# Antibody Fv designs against a molybdopterin synthase sulfur carrier subunit

The target is the molybdopterin synthase sulfur carrier subunit from an unclassified Novosphingobium.

Target sequence: MPRAILLPPFSVEFFAGRELVEAPGATIFALVRALDGMAPGFAEAAEARAAIAVNGQVVGDWTTRLEPSDEVLFVPKVAGG

Starting Fv, numbered sequentially along each chain: VH: EVKLLESGGGLVQPGGSLKLSCAASGFTLSSSYMNWVRQAPGKGLEWIGEIISEYGNTNYTPSLKDKFIISRDNAKNTLYLQMIKVRSEDTALYYCVRDDIYDDALDSWGQGTLVTVSA VL: QAVVTQESALTTSPGETVTLTCRSSTGAPLGRHSANWVQEKPDHLFTGLIGGTDYRIPGVPARFSGSLIGDKAALTITGAQTEDEAIYFCALFFIIYSVFGGGTKLTVL

Backbone model:
């Protein structure tokens, strides 16, 4: 399963401070949807407030395919910029 | 073999209620997302809502939120749709549809159960 | 309040390549949708074809493929066959809700 790396505030708000979460998904979309199932409200928060990187590379396209070894980083967007 | 069998459709009066069932076999309901979709006579498909079967969370088409309640019983491998205060425009075939959590695929469709709302 | 738009009808011939398209009226960012394609044959026989935008569901013939083209999801039938005459629905998934398009009637002559 891909691994979600959740920086604050996401880890604190949704996963009790846990920063590494494994969840199913063949795409970023599917992964976010699975994480939302675990923590309702996460998907809306990620869409509004997260930048996403797959193995260190920023990706805007949520149809991007994931491999089981992939690390998906959720980084908060900076307000105003 | 994955199979979905809807039941509980029939004739219902306006303002009445009805609970539809979908018996799932060939897979464990808790390992999937499940959807209700309807097709009114001569119309296209309308997504009603979904349930994340493991956790029980539901999402609905916003305009339909107060008309339907989706639930499931994982021990019975059964999905439900509660219809509330039905109206004539709720006349349709109602389908349960499996949604693969890995690929977001509507990969299994039931045959549908007909609900007819008539005075 | 997304409305999902598809061609109402397309005509093709056996052996031709045909592409059906699907787009959101809200202009939601491409790549934030997950697209599904579903085939309807008489009477109300529904078969899933494509999920996750480009994932062919097991058992679906290889002539069916899904993709993104510009701001649209697309279903391509490479080498259409007479049995492909059907109505094709797309559904766009917006994480917490989904919307079906109006369907495309494909005629194969």

All structures and effects on binding are computed estimates, and none has been tested experimentally.

1. The first candidate makes heavy-chain Y55F/N57T/D99S and light-chain H33Y in the starting design, the initial template. Heavy-chain Y55 lies against target G37 and M38, N57 hydrogen-bonds to the target G37 backbone, and D99 forms a salt bridge with target R33; light-chain H33 grazes target F29 and T63. Predicted affinity is essentially unchanged, and the template stays. Heavy-chain F55 and T57 preserve the old contacts, while S99 gives up the bridge, which appears dispensable in this combination.

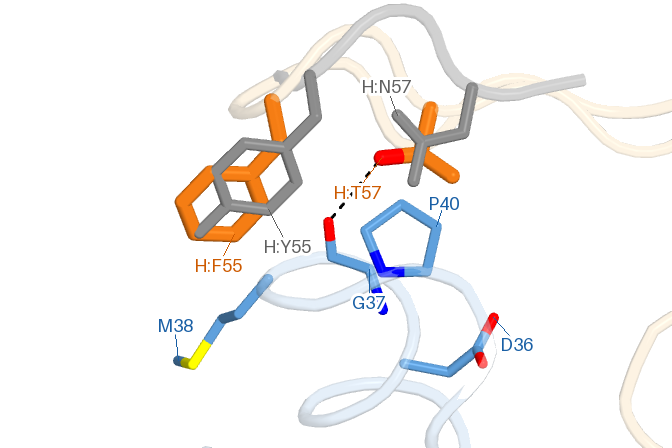
Heavy-chain Y55F/N57T near target G37 and M38, with old side chains gray, new ones orange and target residues blue. The close-ups each come from a single predicted structure, whose polar contacts are dashed; the discussion ignores those that don't recur across predictions.

2. Heavy-chain N57Y joins light-chain S34R/G51T/Y55H. Heavy-chain N57 bonds to the target G37 backbone, light-chain S34 rests on target F29, and light-chain G51 and Y55 skim target R65. The candidate comes out far behind in the prediction and is dropped. No reliable pose emerges; larger side chains may crowd the interface, but no single edit can be blamed.

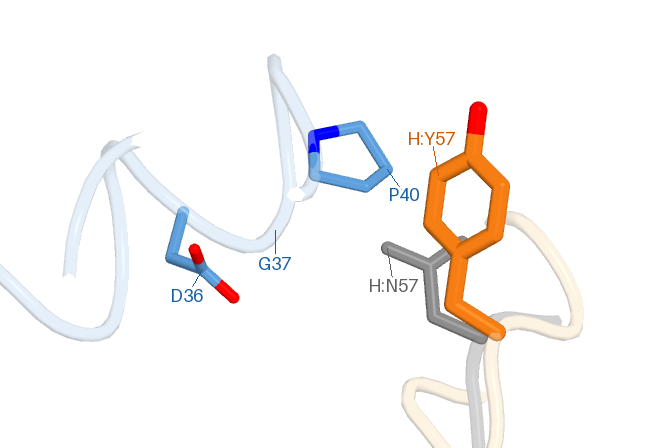
Heavy-chain N57Y, overlaid on the template's pose, near target D36, G37 and P40.

3. Heavy-chain D104F replaces a CDR-H3 aspartate that touches target F29 and A30 and pairs with target R33. Predicted affinity decreases, so the template stands. The phenylalanine lies against target F29 and R33, but nonpolar contact probably cannot repay the lost salt bridge.

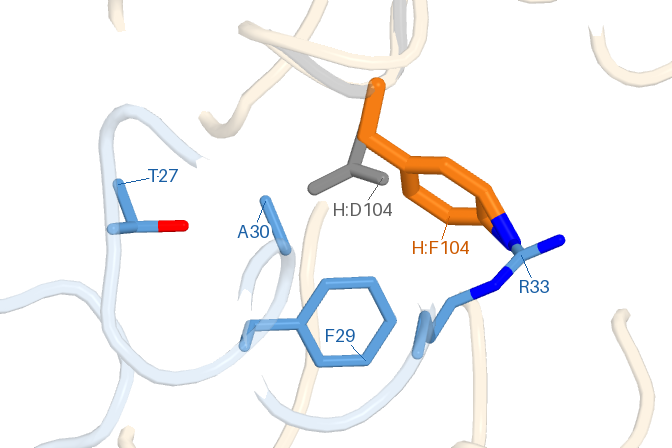
Heavy-chain D104F beside target F29, A30 and R33.

4. Light-chain I95L alters a CDR-L3 residue that sits against target F29, V32, A43 and W62. The prediction is level, and the edit is not kept. Leucine holds those contacts and adds target E47, suggesting that this mostly hydrophobic patch accepts either aliphatic shape.

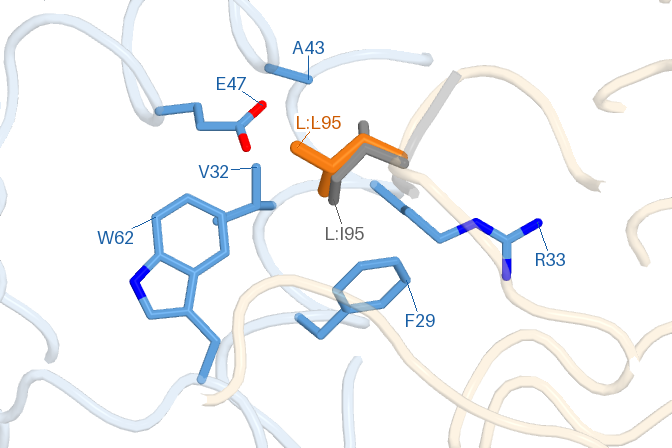
Light-chain I95L among target F29, V32, A43, E47 and W62.

5. Light-chain G51E puts an acid at a framework glycine that only brushes target R65. Predicted affinity decreases sharply, and the template is retained. The glutamate gains no bridge to target R65, while heavy-chain D103 loses its own and light-chain I95 leaves target V32. There may be little room here, so that a side chain disturbs neighboring loops.

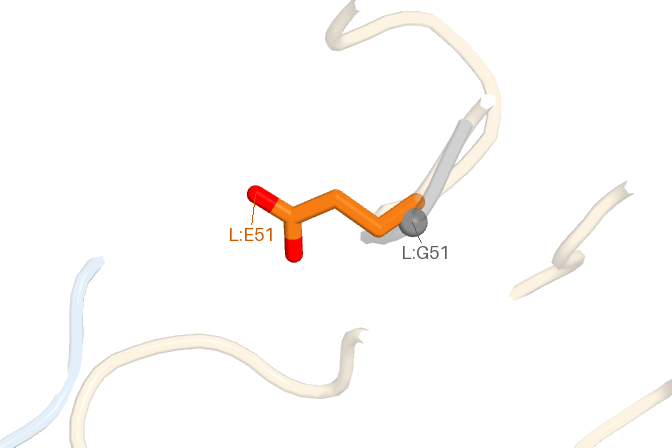
Light-chain G51E, with no target residue close enough to be drawn.

6. This candidate combines heavy-chain E50Y with light-chain G31F/F94S/I95L. Heavy-chain E50 pairs with target R33. Light-chain G31 shares a backbone hydrogen bond with target W62, F94 grazes target F29, and I95 occupies the hydrophobic patch. Predicted affinity holds steady, as does the template. Heavy-chain Y50 trades the bridge for packing, light-chain F31 adds target G60 and D61, and light-chain L95 touches only target A43 and E47. Gains and losses may cancel.

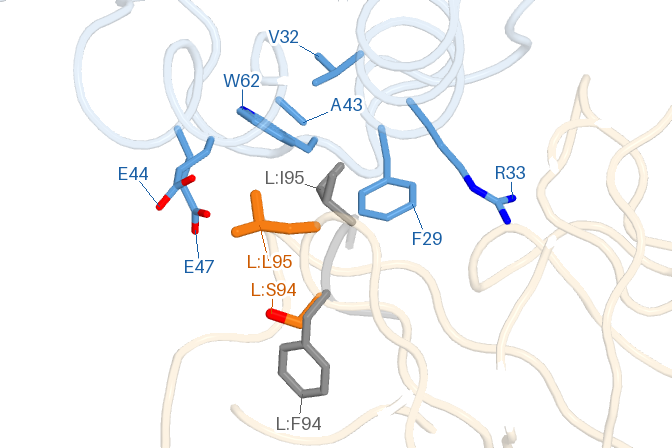
Light-chain F94S/I95L near target F29, A43, E47 and W62.

7. Light-chain F93W enlarges a CDR-L3 ring resting on target F29 and R33. It comes out behind in the prediction and is set aside. Tryptophan keeps both partners, but light-chain I95 shifts from target V32 toward E47, so the extra bulk may displace its neighbor.

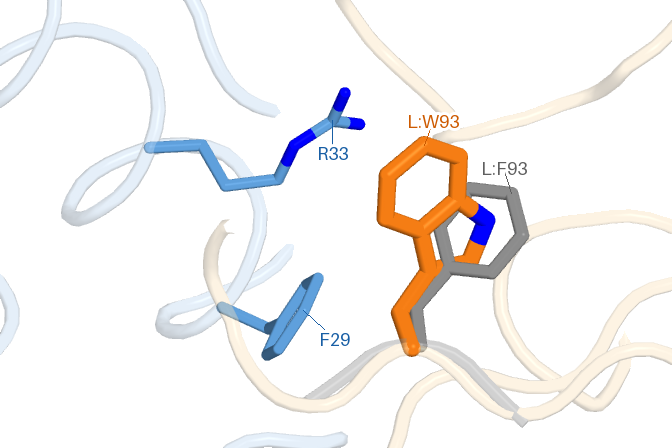
Light-chain F93W against target F29 and R33.

8. Heavy-chain D104F returns with light-chain H33K, changing the aspartate paired with target R33 and the histidine at the edge of target F29 and T63. Predicted affinity decreases steeply, and neither edit is kept. The bridge disappears, light-chain F93 leaves target R33, and the lysine finds no acidic partner. These changes do not clearly explain why the drop exceeds that of D104F alone.

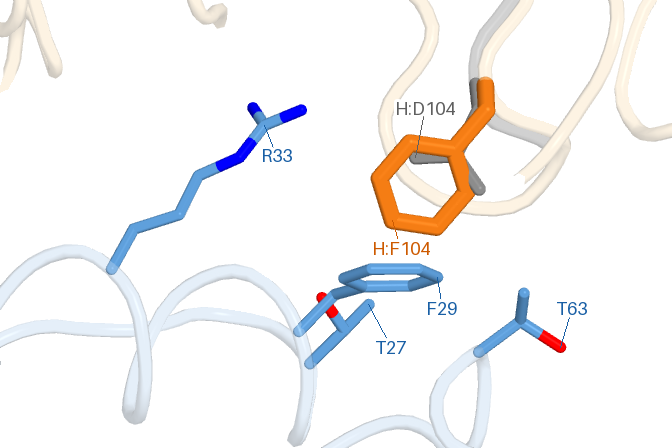
Heavy-chain D104F near target F29 and R33, with the template overlaid on the new pose.

9. The edits are heavy-chain E50D/Y55D/D99P/Y102R. Heavy-chain E50 and D99 pair with target R33, Y55 covers target G37 and M38, and Y102 lies along target P24 and G25, with a backbone bond to A26. The prediction puts this candidate far behind, leaving the template in place. Its pose is too uncertain to read. Shortening one acid and removing another plausibly weakens the hold on target R33, and proline may distort CDR-H3.

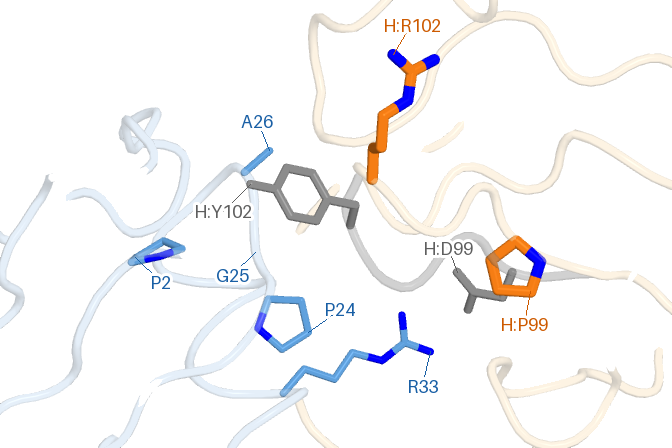
Heavy-chain D99P/Y102R, overlaid on the template's pose, near target P24, G25, A26 and R33.

10. Light-chain I95F places a ring where isoleucine meets target F29, V32, A43 and W62. Predicted affinity increases, and this candidate becomes the template. Phenylalanine keeps those partners and extends to target R33 and E47, probably filling the patch better than isoleucine or leucine. Nearby, light-chain L30 gains contact with target G60 and D61, while light-chain G31 loses its backbone bond to target W62.

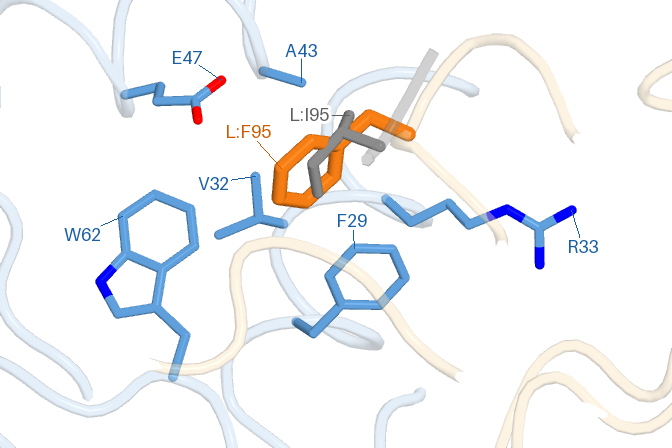
Light-chain I95F among target F29, V32, R33, A43, E47 and W62.

11. Heavy-chain D104Y swaps the aspartate that contacts target F29, A30 and R33 for tyrosine. A large decrease in predicted affinity follows, and the edit is discarded. No dependable pose is found, but a bulky, neutral ring presumably cannot replace a compact acid beside the arginine.

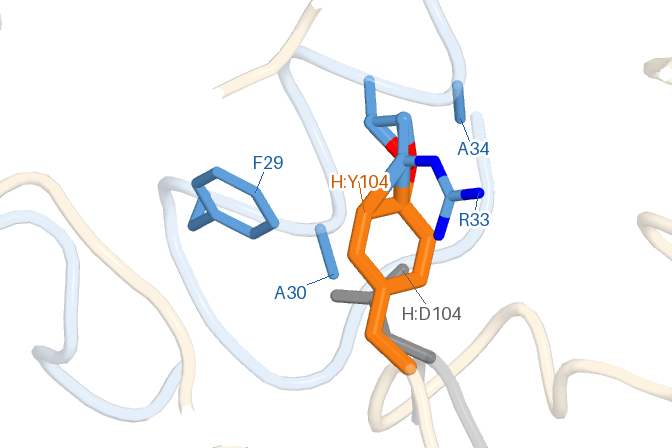
Heavy-chain D104Y near target F29, A30, R33 and A34.

12. Heavy-chain D104F is now made in the template carrying light-chain F95, again replacing the acid paired with target R33. It comes out far behind in the prediction, so the aspartate stays. Beyond the bridge, heavy-chain N57 loses its bond to target G37, and heavy-chain Y102 loses packing on target G25 and A26. The disturbance seems to spread across the heavy-chain interface.

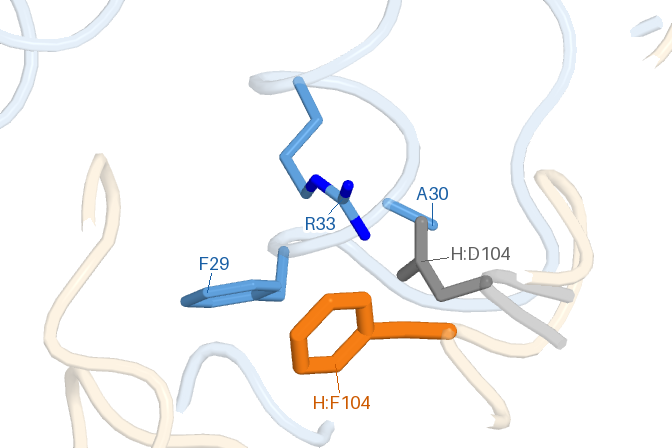
Heavy-chain D104F beside target F29, A30 and R33.

13. Heavy-chain I101V accompanies light-chain R32K. The isoleucine rests on target P24; the arginine currently touches target E47 and W62 and bonds to the G60 backbone. Predicted affinity decreases, and the template is unchanged. Valine scarcely reaches target P24, lysine bonds to the target E47 backbone instead, and light-chain L30 loses its contacts with target G60, D61 and W62. Either the shorter valine or the rearranged CDR-L1 could be responsible.

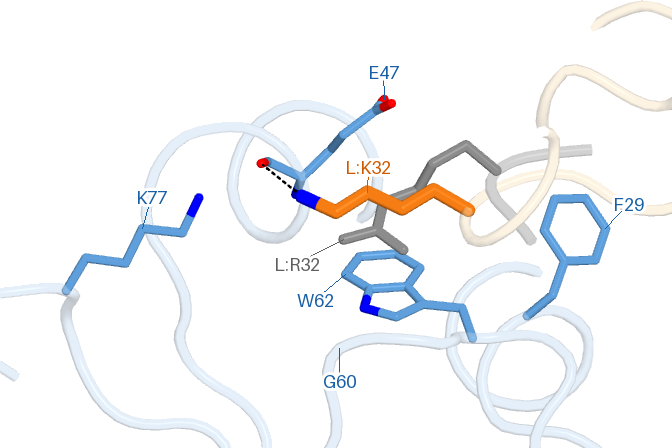
Light-chain R32K near target E47, G60, W62 and K77.

14. Heavy-chain D103E and light-chain F93N change the acid paired with target R65 and the ring on target F29 and R33. The pair comes out ahead in the prediction and forms the new template. Glutamate keeps the bridge, while asparagine touches only target F29. A longer acid may reach more comfortably, or a smaller neighbor may suit light-chain F95, but no gained contact explains the result.

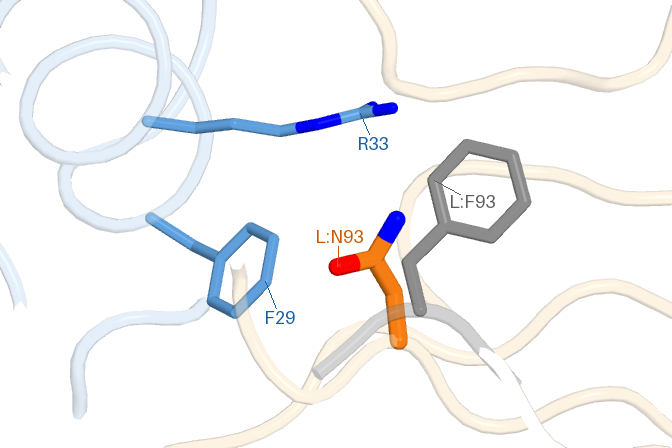
Light-chain F93N beside target F29 and R33.

15. Heavy-chain Y102E is combined with light-chain R32K/H33K/D54Q. Heavy-chain Y102 lines target P24 to A26. Light-chain R32 lies on target W62 near the like-charged K77, H33 skims target F29 and T63, and D54 pairs with target R65. Predicted affinity increases, and all these edits enter the template. Heavy-chain E102 bonds to the target G25 backbone and keeps the A26 bond. Light-chain K32 bonds to the target E47 backbone, K33 forms a salt bridge with target E47, and Q54 trades its bridge for packing on target R65 and a bond to the T63 backbone. The new polar contacts probably help collectively, since both lysines also appeared in candidates that fell behind.

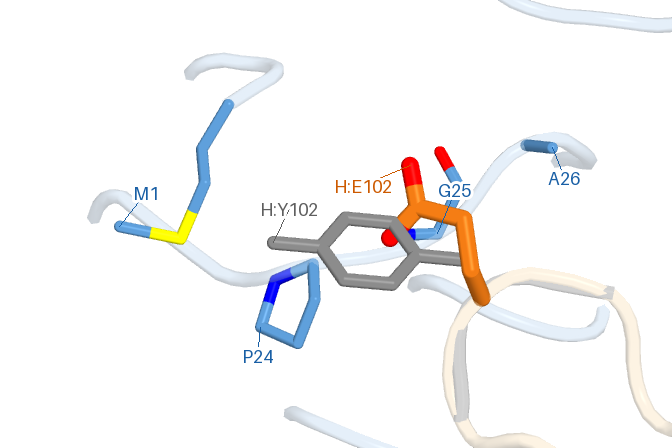
Heavy-chain Y102E along target P24, G25 and A26.

16. The candidate carries heavy-chain N57R/D99Y/E103R and light-chain F95V. Heavy-chain N57 bonds to target G37, D99 and E103 pair with target R33 and R65 respectively, and light-chain F95 fills the hydrophobic patch. Predicted affinity decreases, and the template holds. Heavy-chain R57 keeps the bond and reaches target P40, but both edited acids' bridges vanish, along with that of heavy-chain D104. Valine no longer reaches target V32, R33 or W62. Lost charge pairing and looser packing are both plausible causes.

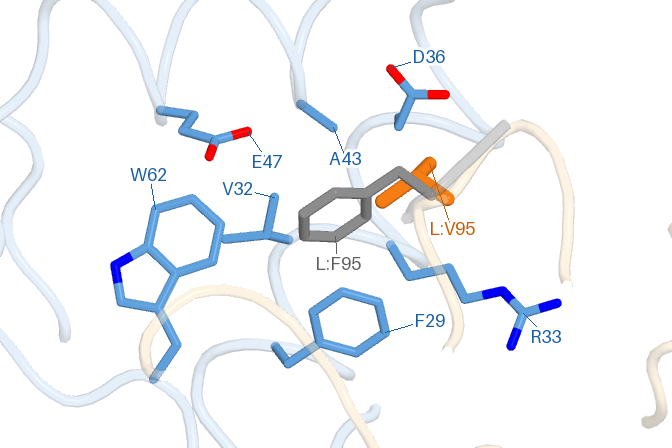
Light-chain F95V near target F29, V32, D36, A43 and W62.

17. Heavy-chain Y33W/N57A edits the CDR-H1 tyrosine on target R33 and the CDR-H2 asparagine bonded to target G37. This one comes out behind in the prediction and is not adopted. Tryptophan extends to target G37, but alanine makes no lasting contact, and heavy-chain Y55 leaves target G37 and M38. The larger ring, the missing bond or both may loosen this edge.

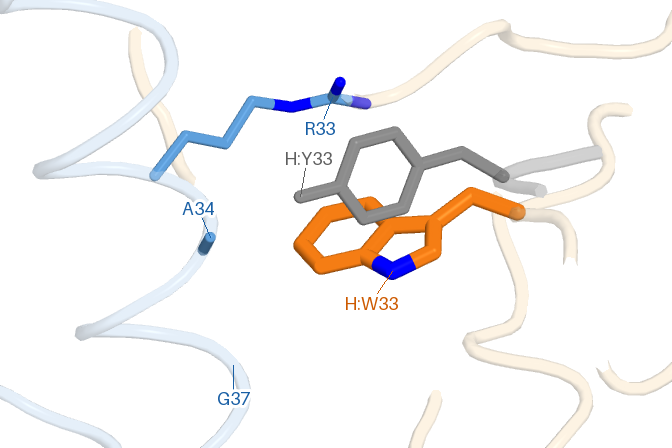
Heavy-chain Y33W near target R33, A34 and G37.

18. Heavy-chain Y33F/E102S/E103R is paired with light-chain N93W. Heavy-chain Y33 rests on target R33, E102 bonds to target G25 and A26, and E103 pairs with target R65; light-chain N93 touches target F29. Predicted affinity decreases greatly, and the template stays. Heavy-chain F33 keeps its packing, but S102 loses the hydrogen bonds and R103 makes no stable contact, possibly repelled by target R65. Light-chain W93 reaches target R33, while light-chain K33 and Q54 lose their bonds to target E47 and T63. The cost is probably shared among the edits.

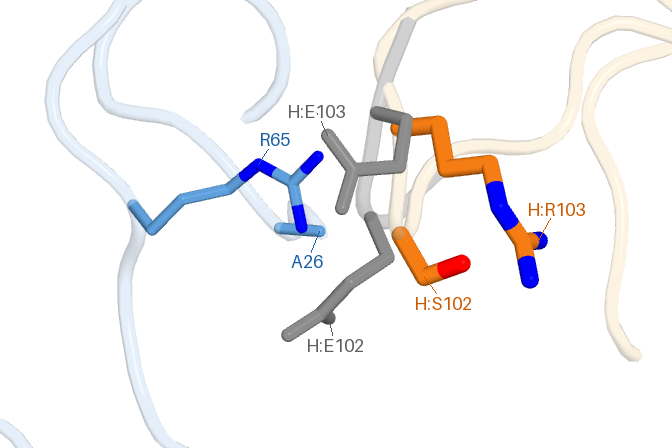
Heavy-chain E102S/E103R near target A26 and R65, with the template overlaid on the new pose.

The best design is candidate 15, carrying heavy-chain Y102E/D103E and light-chain R32K/H33K/D54Q/F93N/I95F. It comes out far ahead of the start in the prediction, with a confidently modeled interface.

Final sequence: VH: EVKLLESGGGLVQPGGSLKLSCAASGFTLSSSYMNWVRQAPGKGLEWIGEIISEYGNTNYTPSLKDKFIISRDNAKNTLYLQMIKVRSEDTALYYCVRDDIEEDALDSWGQGTLVTVSA VL: QAVVTQESALTTSPGETVTLTCRSSTGAPLGKKSANWVQEKPDHLFTGLIGGTQYRIPGVPARFSGSLIGDKAALTITGAQTEDEAIYFCALNFFIYSVFGGGTKLTVL

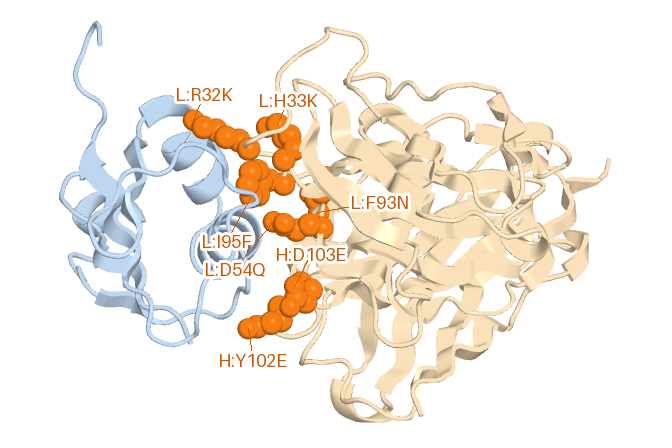
The final complex, with the target pale blue, the binder pale orange and side chains that differ from the start as orange spheres.

The predictions favor acids around target R33, above all heavy-chain D104, where aromatic replacements consistently fall behind. Heavy-chain E50 and D99 also pair with that arginine, though each is replaced without net cost in one combination. The patch at target F29, V32, A43 and W62 favors a large hydrophobic side chain, with phenylalanine at light-chain 95 the only edit to improve the prediction by itself.

Around this core, the support comes from combined edits. It favors an acid at heavy-chain 103 for target R65, lysine at light-chain 33 for target E47, and hydrogen bonds to exposed target backbone: G25 and A26 from heavy-chain 102, G37 from heavy-chain 57, and T63 from light-chain 54. The predictions argue against replacing light-chain G51, particularly with glutamate, and against tryptophan at light-chain 93, where the smaller asparagine is accommodated. Arginine at heavy-chain 103 appears only in candidates that fall behind.